# Fitting a nanobody to a bacterial dehydratase

The target was 4a-hydroxytetrahydrobiopterin dehydratase from Alphaproteobacteria. Its site combined a helical face with neighbouring strands and loops.

Target sequence: MLQQLAGWSFVEGEKIIERRYRFPDFAAALAFVNQVGALAESEGHHPDFSFGWGYVTLSLHTHSIGGLHENDFILAARIDALNASR

Starting nanobody (VHH) sequence: QVQLVESGGGSVQAGGSLRLSCAASGRTSSIALMAWFRQAPGKERENVAVINLSGGLTYYAESVKGRFTISRDNAKNTVYLQMNSLKPEDTAVYYCAALDVSLPPPSGRSGYHYWGQGTQVTVSS

Folding the sequences together gives this model.
């Protein structure tokens, strides 16, 4: 049974975890994307981004296996620890 | 500065059940994930299950999905692994692990900062 807590949720038949964020404008969304991108680069594991005016969507999976790996949960926890503005 | 203590391992016949416990103590406020790993003789250590402590989201390795359940006790910083329908291939030393988001990623480990000493699970046919 799927639990949807702390903003991350399963999508694509449990092959991806995803979190959506809201921001006051485009500049705030872009700043968050850059912050997450720097973290992802240092971890060697990268989300897919979709963002625009006032929003960011982060999607995590492990490309080499076409689904979720424990490393996706590690990155999600690190992203949650960022002091992101809403 | 976090200690993890596993318990609940033992021997059981195939088809049986065991419940492992992992008690976390010390400075636990920045622990964001807890996980179970296992290592059978001659094999690499593998992740079995993960739980996100803030949101409760869980992950399971495919080999245990539907048979194992990871859960937590909110009152005592304890994480459990309920293992049902056990098979001989589940025989391994089981380790509890924890991720501290206040620390940089650990080098040379599977992303977790703290590890227990392990508890043996033996499943006989």
């Amino acid at each position: 049974m799927l639990q949807q807590l702390a903003g991350w949720s399963f999508v694509e038949g449990e092959k991806i975890i995803e979190r959506r964020y809201r921001f006051p404008d485009f500049a705030a969304a872009l700043a968050f994307v850059n912050q997450v991108g720097a973290l992802a680069e240092s971890e060697g594991h990268h989300p897919d981004f979709s963002f625009g005016w006032g929003y960011v969507t982060l999607s995590l999976h492990t490309h080499s296996i076409g689904g979720l790996h424990e490393n996706d949960f590690i990155l999600a926890a690190r992203i949650d620890a960022l002091n992101a503005s809403r | 500065q976090v200690q993890l203590v596993e318990s609940g391992g033992g021997s059981v016949q195939a088809g049986g059940s065991l419940r492992l416990s992992c008690a976390a103590s010390g400075r636990t406020s920045s622990i964001a994930l807890m996980a179970w790993f296992r290592q059978a003789p001659g094999k690499e250590r593998e992740n079995v299950a993960v739980i996100n402590l803030s949101g409760g989201l869980t992950y399971y390795a495919e080999s245990v999905k539907g048979r194992f359940t990871i859960s937590r006790d909110n009152a005592k910083n304890t994480v459990y692994l309920q293992m049902n329908s056990l098979k001989p291939e589940d025989t391994a030393v089981y380790y509890c692990a924890a991720l501290d988001v206040s620390l940089p990623p650990p080098s040379g480990r599977s992303g977790y900062h703290y590890w227990g000493q392990g508890t043996q699970v033996t499943v006989s046919s």

All structures were predicted, and the outcomes came from scoring their interfaces, not from measurement. Numbering ran sequentially along each chain. Every variant carried replacements in the nanobody and was compared with the best design so far, the incumbent.

At the start, the binder's CDR1 loop rested on target Phe73, Ile74 and Ala77. CDR2 reached from Phe73 to the target's strands and a loop, while CDR3 followed the target helix from Glu70 to Ala81.

## CDR2 and the base of CDR3

L57F+G111F changed Leu57, which lay against target Phe10, Ile17 and Phe73, and Gly111, which grazed Ile74. Computed binding went down sharply. No reliable pose emerged, so contacts could not explain the result, although either new ring may have been too bulky.

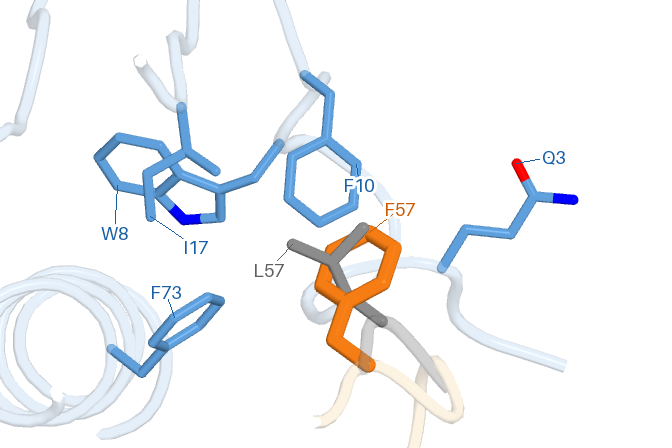
L57F near target Phe10, Ile17 and Phe73, with the old side chain gray, the new one orange and target residues blue. Here and below, any dashes link polar atoms that lie close in one sampled model; a bond that most other predictions lack is treated as absent in the text.

L57M+Y112F altered the same leucine together with Tyr112, which hydrogen-bonded to target Glu70 and touched Ile74. This was a predicted gain, and the variant became the incumbent. Met57 kept the leucine's partners and added target Trp8 and Ser9, while Phe112 retained Ile74 without the hydrogen bond. Flexible methionine may have followed the strand surface better, though neither replacement was tested alone.

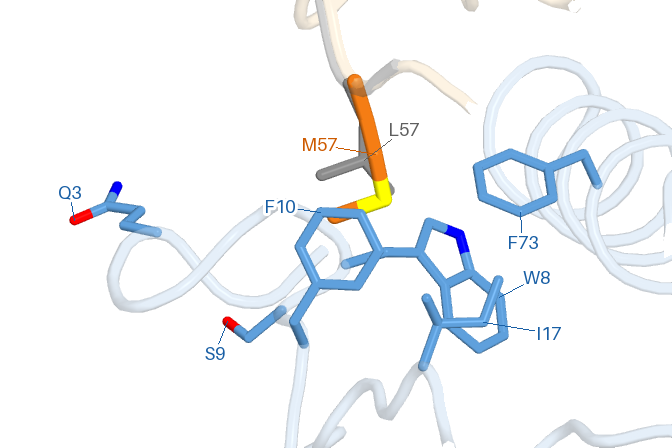
L57M beside target Trp8, Ser9, Phe10, Ile17 and Phe73.

M57V+Y59W replaced that methionine and Tyr59, which sat against target Leu68, His69, Glu70 and Phe73. The variant was far inferior by the score. Val57 reached only Phe10 and Phe73. Trp59 left Glu70 but hydrogen-bonded to the Leu68 backbone, and binder Asn47 bonded to Glu70. These bonds apparently could not offset the nonpolar coverage lost with the short valine.

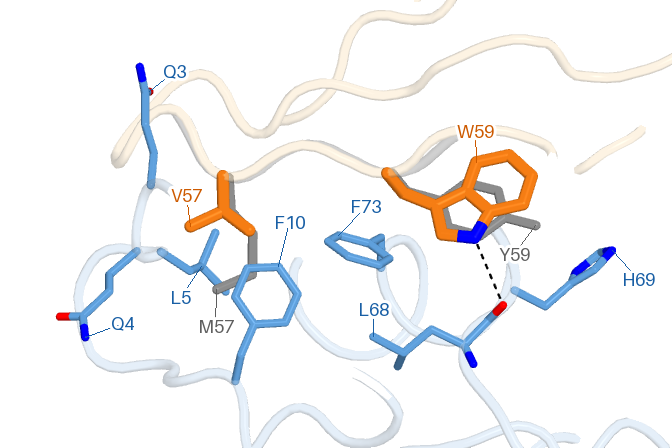
M57V+Y59W with target Phe10, Leu68, His69 and Phe73.

## The helix around target Ile74

In L99E+D100E, both original residues made only glancing contact: Leu99 with target Ile74, Ala77 and Arg78, and Asp100 with Arg78. A large predicted loss followed, and the binder could not be placed with confidence. Despite the nearby arginine, a carboxylate at position 99 may have been costly to bury beside nonpolar residues.

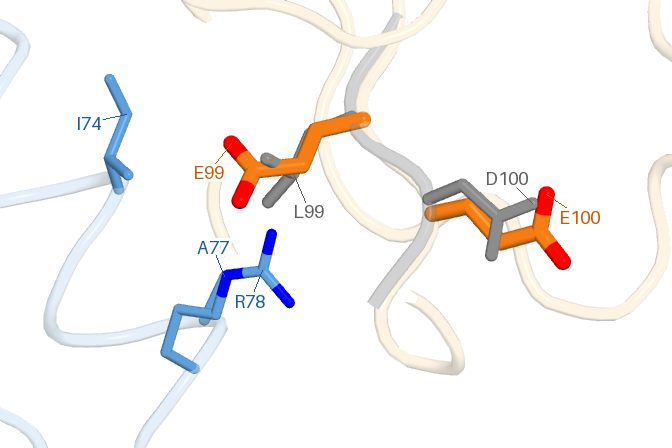
L99E+D100E laid onto the incumbent's pose, near target Ile74, Ala77 and Arg78.

D100G+G111D removed the aspartate that brushed target Arg78 and placed one where Gly111 skimmed Ile74. The pair was predicted to destabilize the complex greatly. Gly100 had no persistent partner, and Asp111 met Ile74 but lay close to target Glu43, suggesting charge repulsion. Binder Met57 also lost target Phe73, and binder Pro105 lost Glu43.

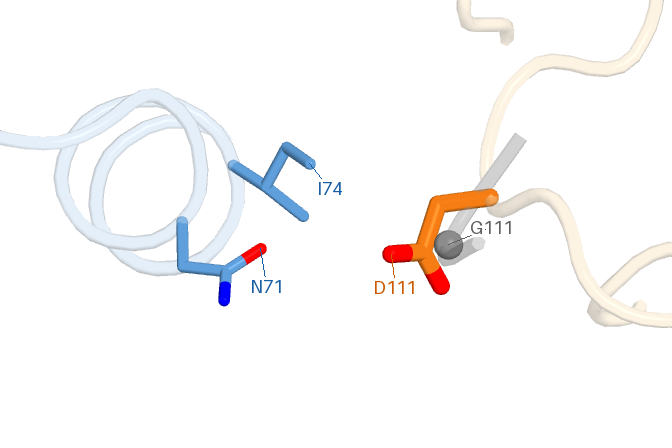
G111D beside target Asn71 and Ile74.

L33D+G111F involved Leu33, which covered target Phe73, Ile74 and Ala77, and again the glycine near Ile74. Computed binding fell steeply, leaving no dependable pose. Aspartate would have to shed water to face this hydrophobic patch, a plausible penalty, but Phe111 could also have contributed.

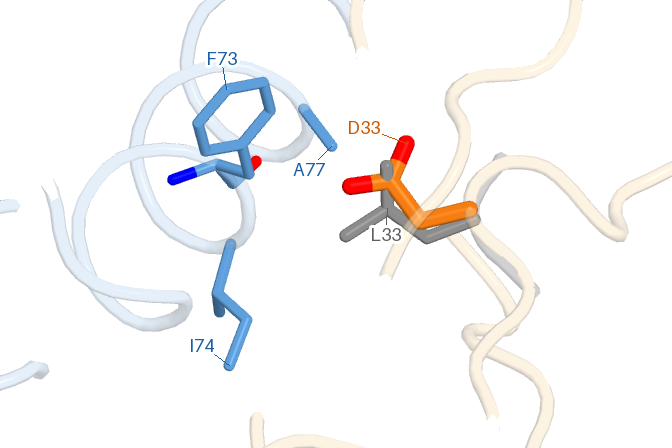
L33D laid onto the incumbent's pose, facing target Phe73, Ile74 and Ala77.

## CDR2 and the target's aromatic patch

N52L+Y59W exchanged Asn52, in marginal contact with target Asp80, and Tyr59, on target Leu68, His69, Glu70 and Phe73. The variant was predicted to bind more tightly, and both replacements were carried forward. Leu52 settled against target Trp8 and Ala77, and Trp59 against Phe10, Leu68 and Phe73, so broader hydrophobic burial was a likely cause.

Elsewhere, binder Phe37 gained target Glu70, binder Val50 gained Phe73, and binder Lys65 formed a salt bridge with target Glu14. The binder's Leu33 and Pro105 lost Ala77 and Arg78, respectively.

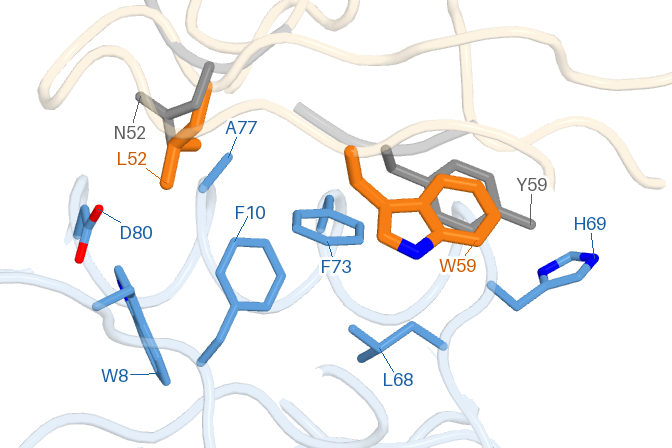
N52L+Y59W among target Trp8, Phe10, Leu68, Phe73, Ala77 and Asp80.

M57L+W59Y restored starting residues where Met57 spanned target Trp8, Ser9, Phe10, Ile17 and Phe73 and Trp59 covered Phe10, Leu68 and Phe73. It was inferior by the score. Leu57 missed Ser9, and Tyr59 traded Phe10 for target His69. Binder Phe37 and Phe112 came away from target Glu70, as did binder Pro105 from Glu43. The longer reach of methionine and tryptophan probably seated the nanobody better.

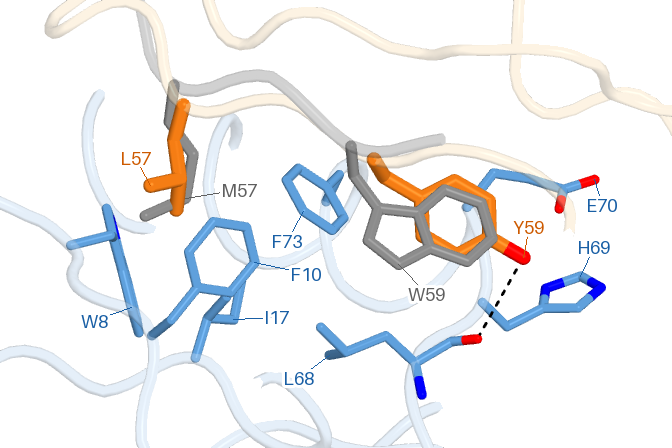
M57L+W59Y with target Trp8, Phe10, Ile17, Leu68, His69 and Phe73.

## CDR1 and CDR3 along the helix

A32G+L99V shortened Ala32, which just reached target Ala77, and Leu99, which by then leaned on Ile74. Computed binding went up, making this the incumbent. Gly32 and Val99 kept the same partners, so local contacts did not explain the gain. Trimming may have let CDR2 settle closer, since binder Leu52, Ser54 and Trp59 picked up target Ala76, Asp80 and His69, respectively.

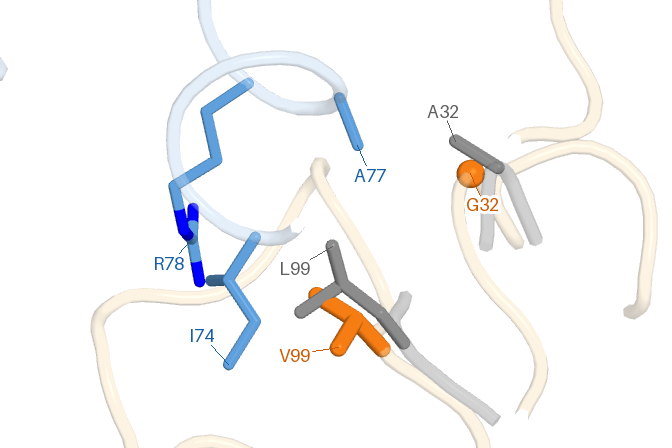
A32G+L99V near target Ile74, Ala77 and Arg78.

V101F+F112Y enlarged Val101, lodged against target Ala77, Arg78 and Ala81, and added a hydroxyl to Phe112, on Glu70 and Ile74. The variant was predicted to bind far more weakly. Without a trustworthy pose the cause was uncertain, but a phenyl ring may have overfilled the valine's place on the helix.

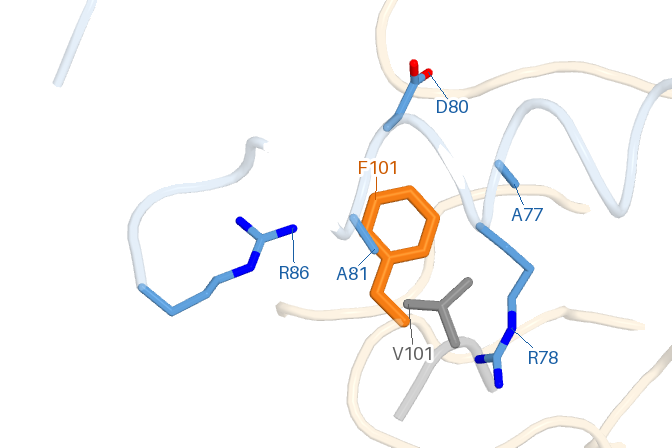
V101F beside target Ala77, Arg78 and Ala81.

G55V+V99P changed Gly55 in CDR2, which had no lasting target contact, and Val99, on target Ile74. The predicted loss was large. Val55 only brushed target Gly7 and Trp8, Pro99 kept Ile74, and binder Asp100 gained a backbone hydrogen bond to Arg78. However, binder Leu33 lost Ile74 and binder Trp59 lost His69. Both replacements restricted the backbone, which may have distorted the loops.

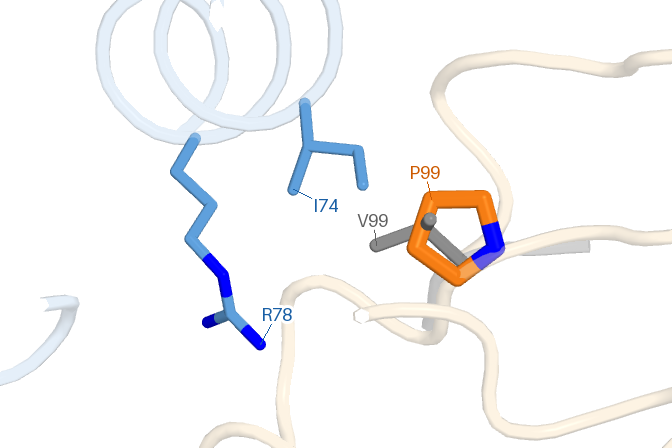
V99P next to target Ile74 and Arg78.

G32F+W59Q replaced Gly32, at the edge of target Ala77, and CDR2's Trp59, on target Phe10, Leu68, His69 and Phe73. Computed binding declined. Phe32 reached target Ala77, Asp80 and Ala81, but Gln59 held only Leu68 and Phe73. A narrow polar amide was probably a poor substitute for the broad indole ring.

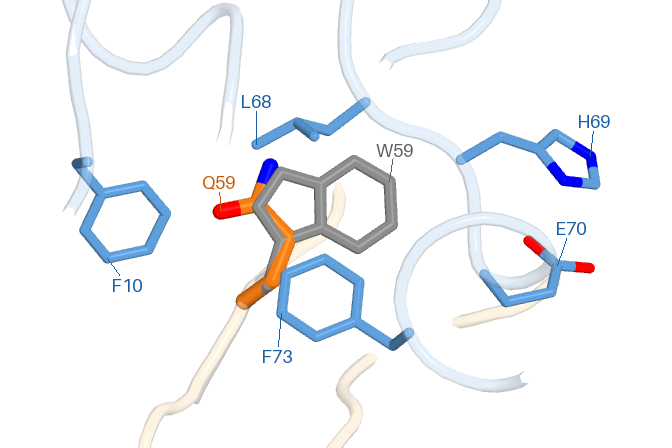
W59Q with target Phe10, Leu68, His69 and Phe73.

G32F+V101W paired the same CDR1 replacement with a change to the valine on target Ala77, Arg78 and Ala81. Together they were predicted to destabilize the complex severely. Phe32 touched target Asp80 and Ala81, while Trp101 touched Ala81 and Ala84 and made a backbone hydrogen bond to Arg78. Neither ring rested on Ala77, suggesting that their bulk had displaced them along the helix.

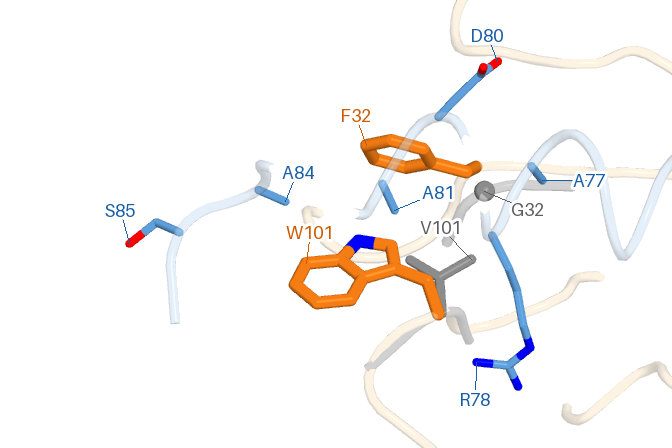
G32F+V101W along target Ala77, Arg78, Asp80, Ala81 and Ala84.

## The nonpolar centre and its acidic rim

L33Y+L52R exchanged Leu33, on target Phe73 and Ile74, and Leu52, on target Trp8, Ala76 and Ala77. The variant proved much inferior by the score and had no convincing pose. Larger, more polar side chains probably suited this closely fitted surface poorly, though their effects could not be separated.

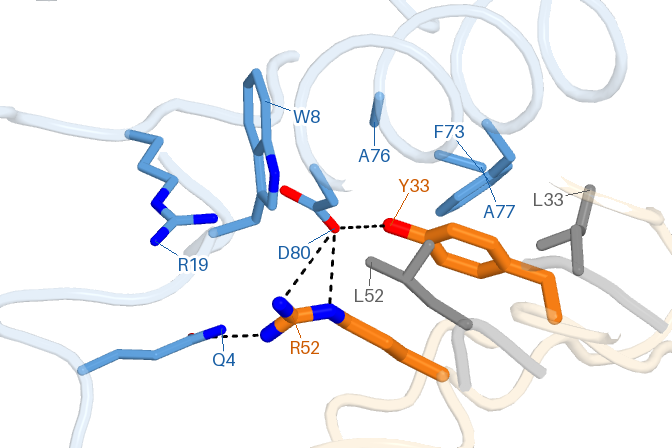
L33Y+L52R near target Trp8, Phe73, Ala76, Ala77 and Asp80.

L33V+S54N shortened the leucine on target Phe73 and Ile74 and replaced Ser54, which both touched and hydrogen-bonded to Asp80. The result was a predicted loss. Val33 merely skimmed the helix, Asn54 kept the hydrogen bond without the close packing, and binder Trp59 lost target His69. Valine, although hydrophobic, seemed too short for the position.

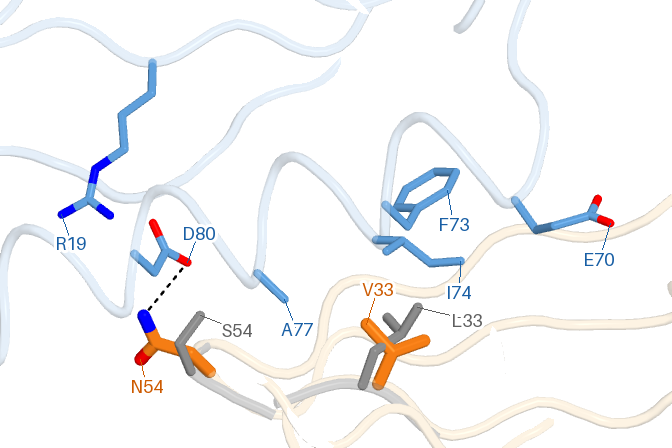
L33V+S54N with target Phe73, Ile74, Ala77 and Asp80.

L52Y+F112I put a ring where Leu52 met target Trp8, Ala76 and Ala77, and removed one where Phe112 met Glu70 and Ile74. Computed binding dropped a long way, and no pose was secure enough to interpret. Tyrosine may have crowded the helix, or isoleucine may have lacked the flat surface needed at position 112.

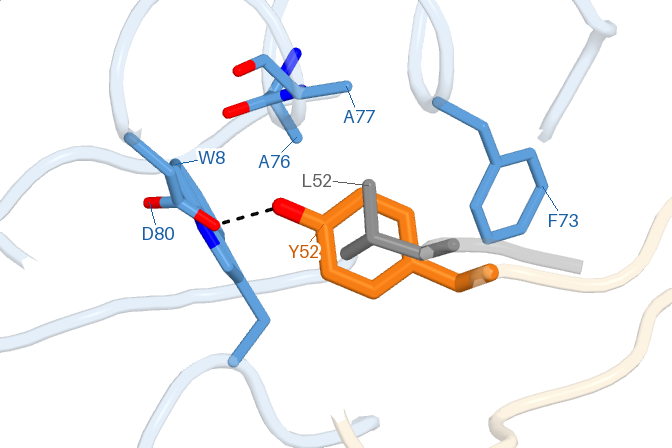
L52Y beside target Trp8, Phe73, Ala76 and Ala77.

L103G+F112Y changed Leu103, whose backbone hydrogen-bonded to target Arg78, and the phenylalanine on Glu70 and Ile74. This variant was predicted to bind more weakly. Gly103 preserved the backbone bond, and binder Asp100 added another to Arg78. Tyr112 kept its ring contacts and bonded to Glu70, but binder Leu33 lost Ile74. Looser central packing or a more flexible CDR3 may have outweighed the added bonds.

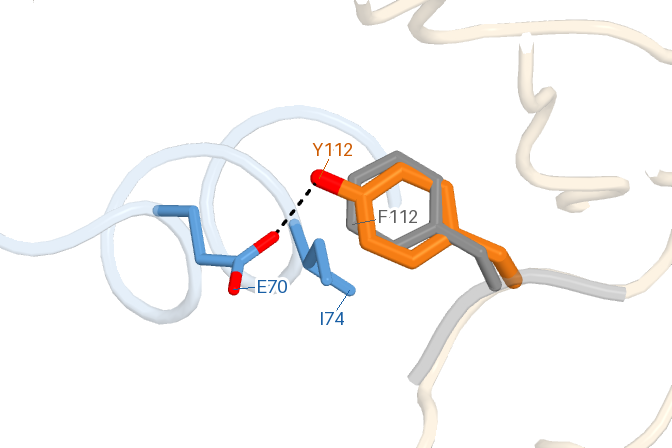
F112Y against target Glu70 and Ile74.

L52N+M57L reverted Leu52, on target Trp8, Ala76 and Ala77, and Met57, on Trp8, Ser9, Phe10, Ile17 and Phe73. Computed binding went down. Asn52 gave up the leucine's contacts for a hydrogen bond to target Asp80, and Leu57 retained only Trp8 and Phe10. Again, a polar bond seemed a poor return for lost hydrophobic contact.

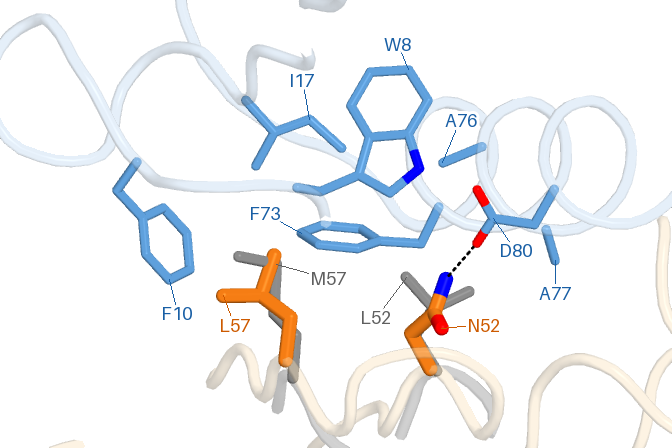
L52N+M57L among target Trp8, Phe10, Ile17, Phe73, Ala77 and Asp80.

## The interface as a whole

The best design was A32G+N52L+L57M+Y59W+L99V+Y112F. It was far superior to the start by the score, and its interface was predicted with confidence.

Final sequence: QVQLVESGGGSVQAGGSLRLSCAASGRTSSIGLMAWFRQAPGKERENVAVILLSGGMTWYAESVKGRFTISRDNAKNTVYLQMNSLKPEDTAVYYCAAVDVSLPPPSGRSGFHYWGQGTQVTVSS

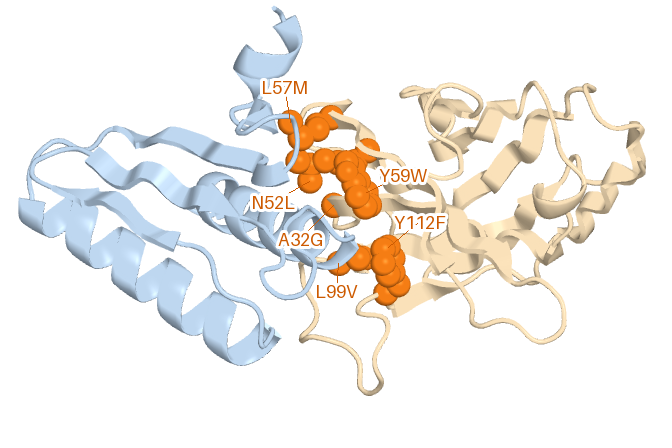
The final complex, with the target pale blue, the binder pale orange and side chains that differ from the start as orange spheres.

The predictions favored broad hydrophobic coverage from CDR2: Leu52 on target Trp8, Ala76 and Ala77, a long, flexible Met57 across target Phe10, Ile17 and Phe73, and a large aromatic Trp59 between target Phe10, Leu68 and Phe73. Along the helix they preferred moderate size, with binder Leu33, Val99 and Phe112 around target Ile74, a compact Val101 by target Ala77 and Ala81, and a small residue at binder position 32. Polar contacts lay at the rim, where binder Ser54, Lys65 and the Leu103 backbone met target Asp80, Glu14 and Arg78, respectively.

Because replacements came in pairs, preferences at single positions remained inferences. With that caution, the predictions argued against bulky rings at binder positions 33, 52, 57, 101 and 111, charges facing the nonpolar centre, an acid near target Glu43, and shorter side chains at binder positions 33, 57 and 59. They repeatedly favored keeping nonpolar packing over trading it for another hydrogen bond.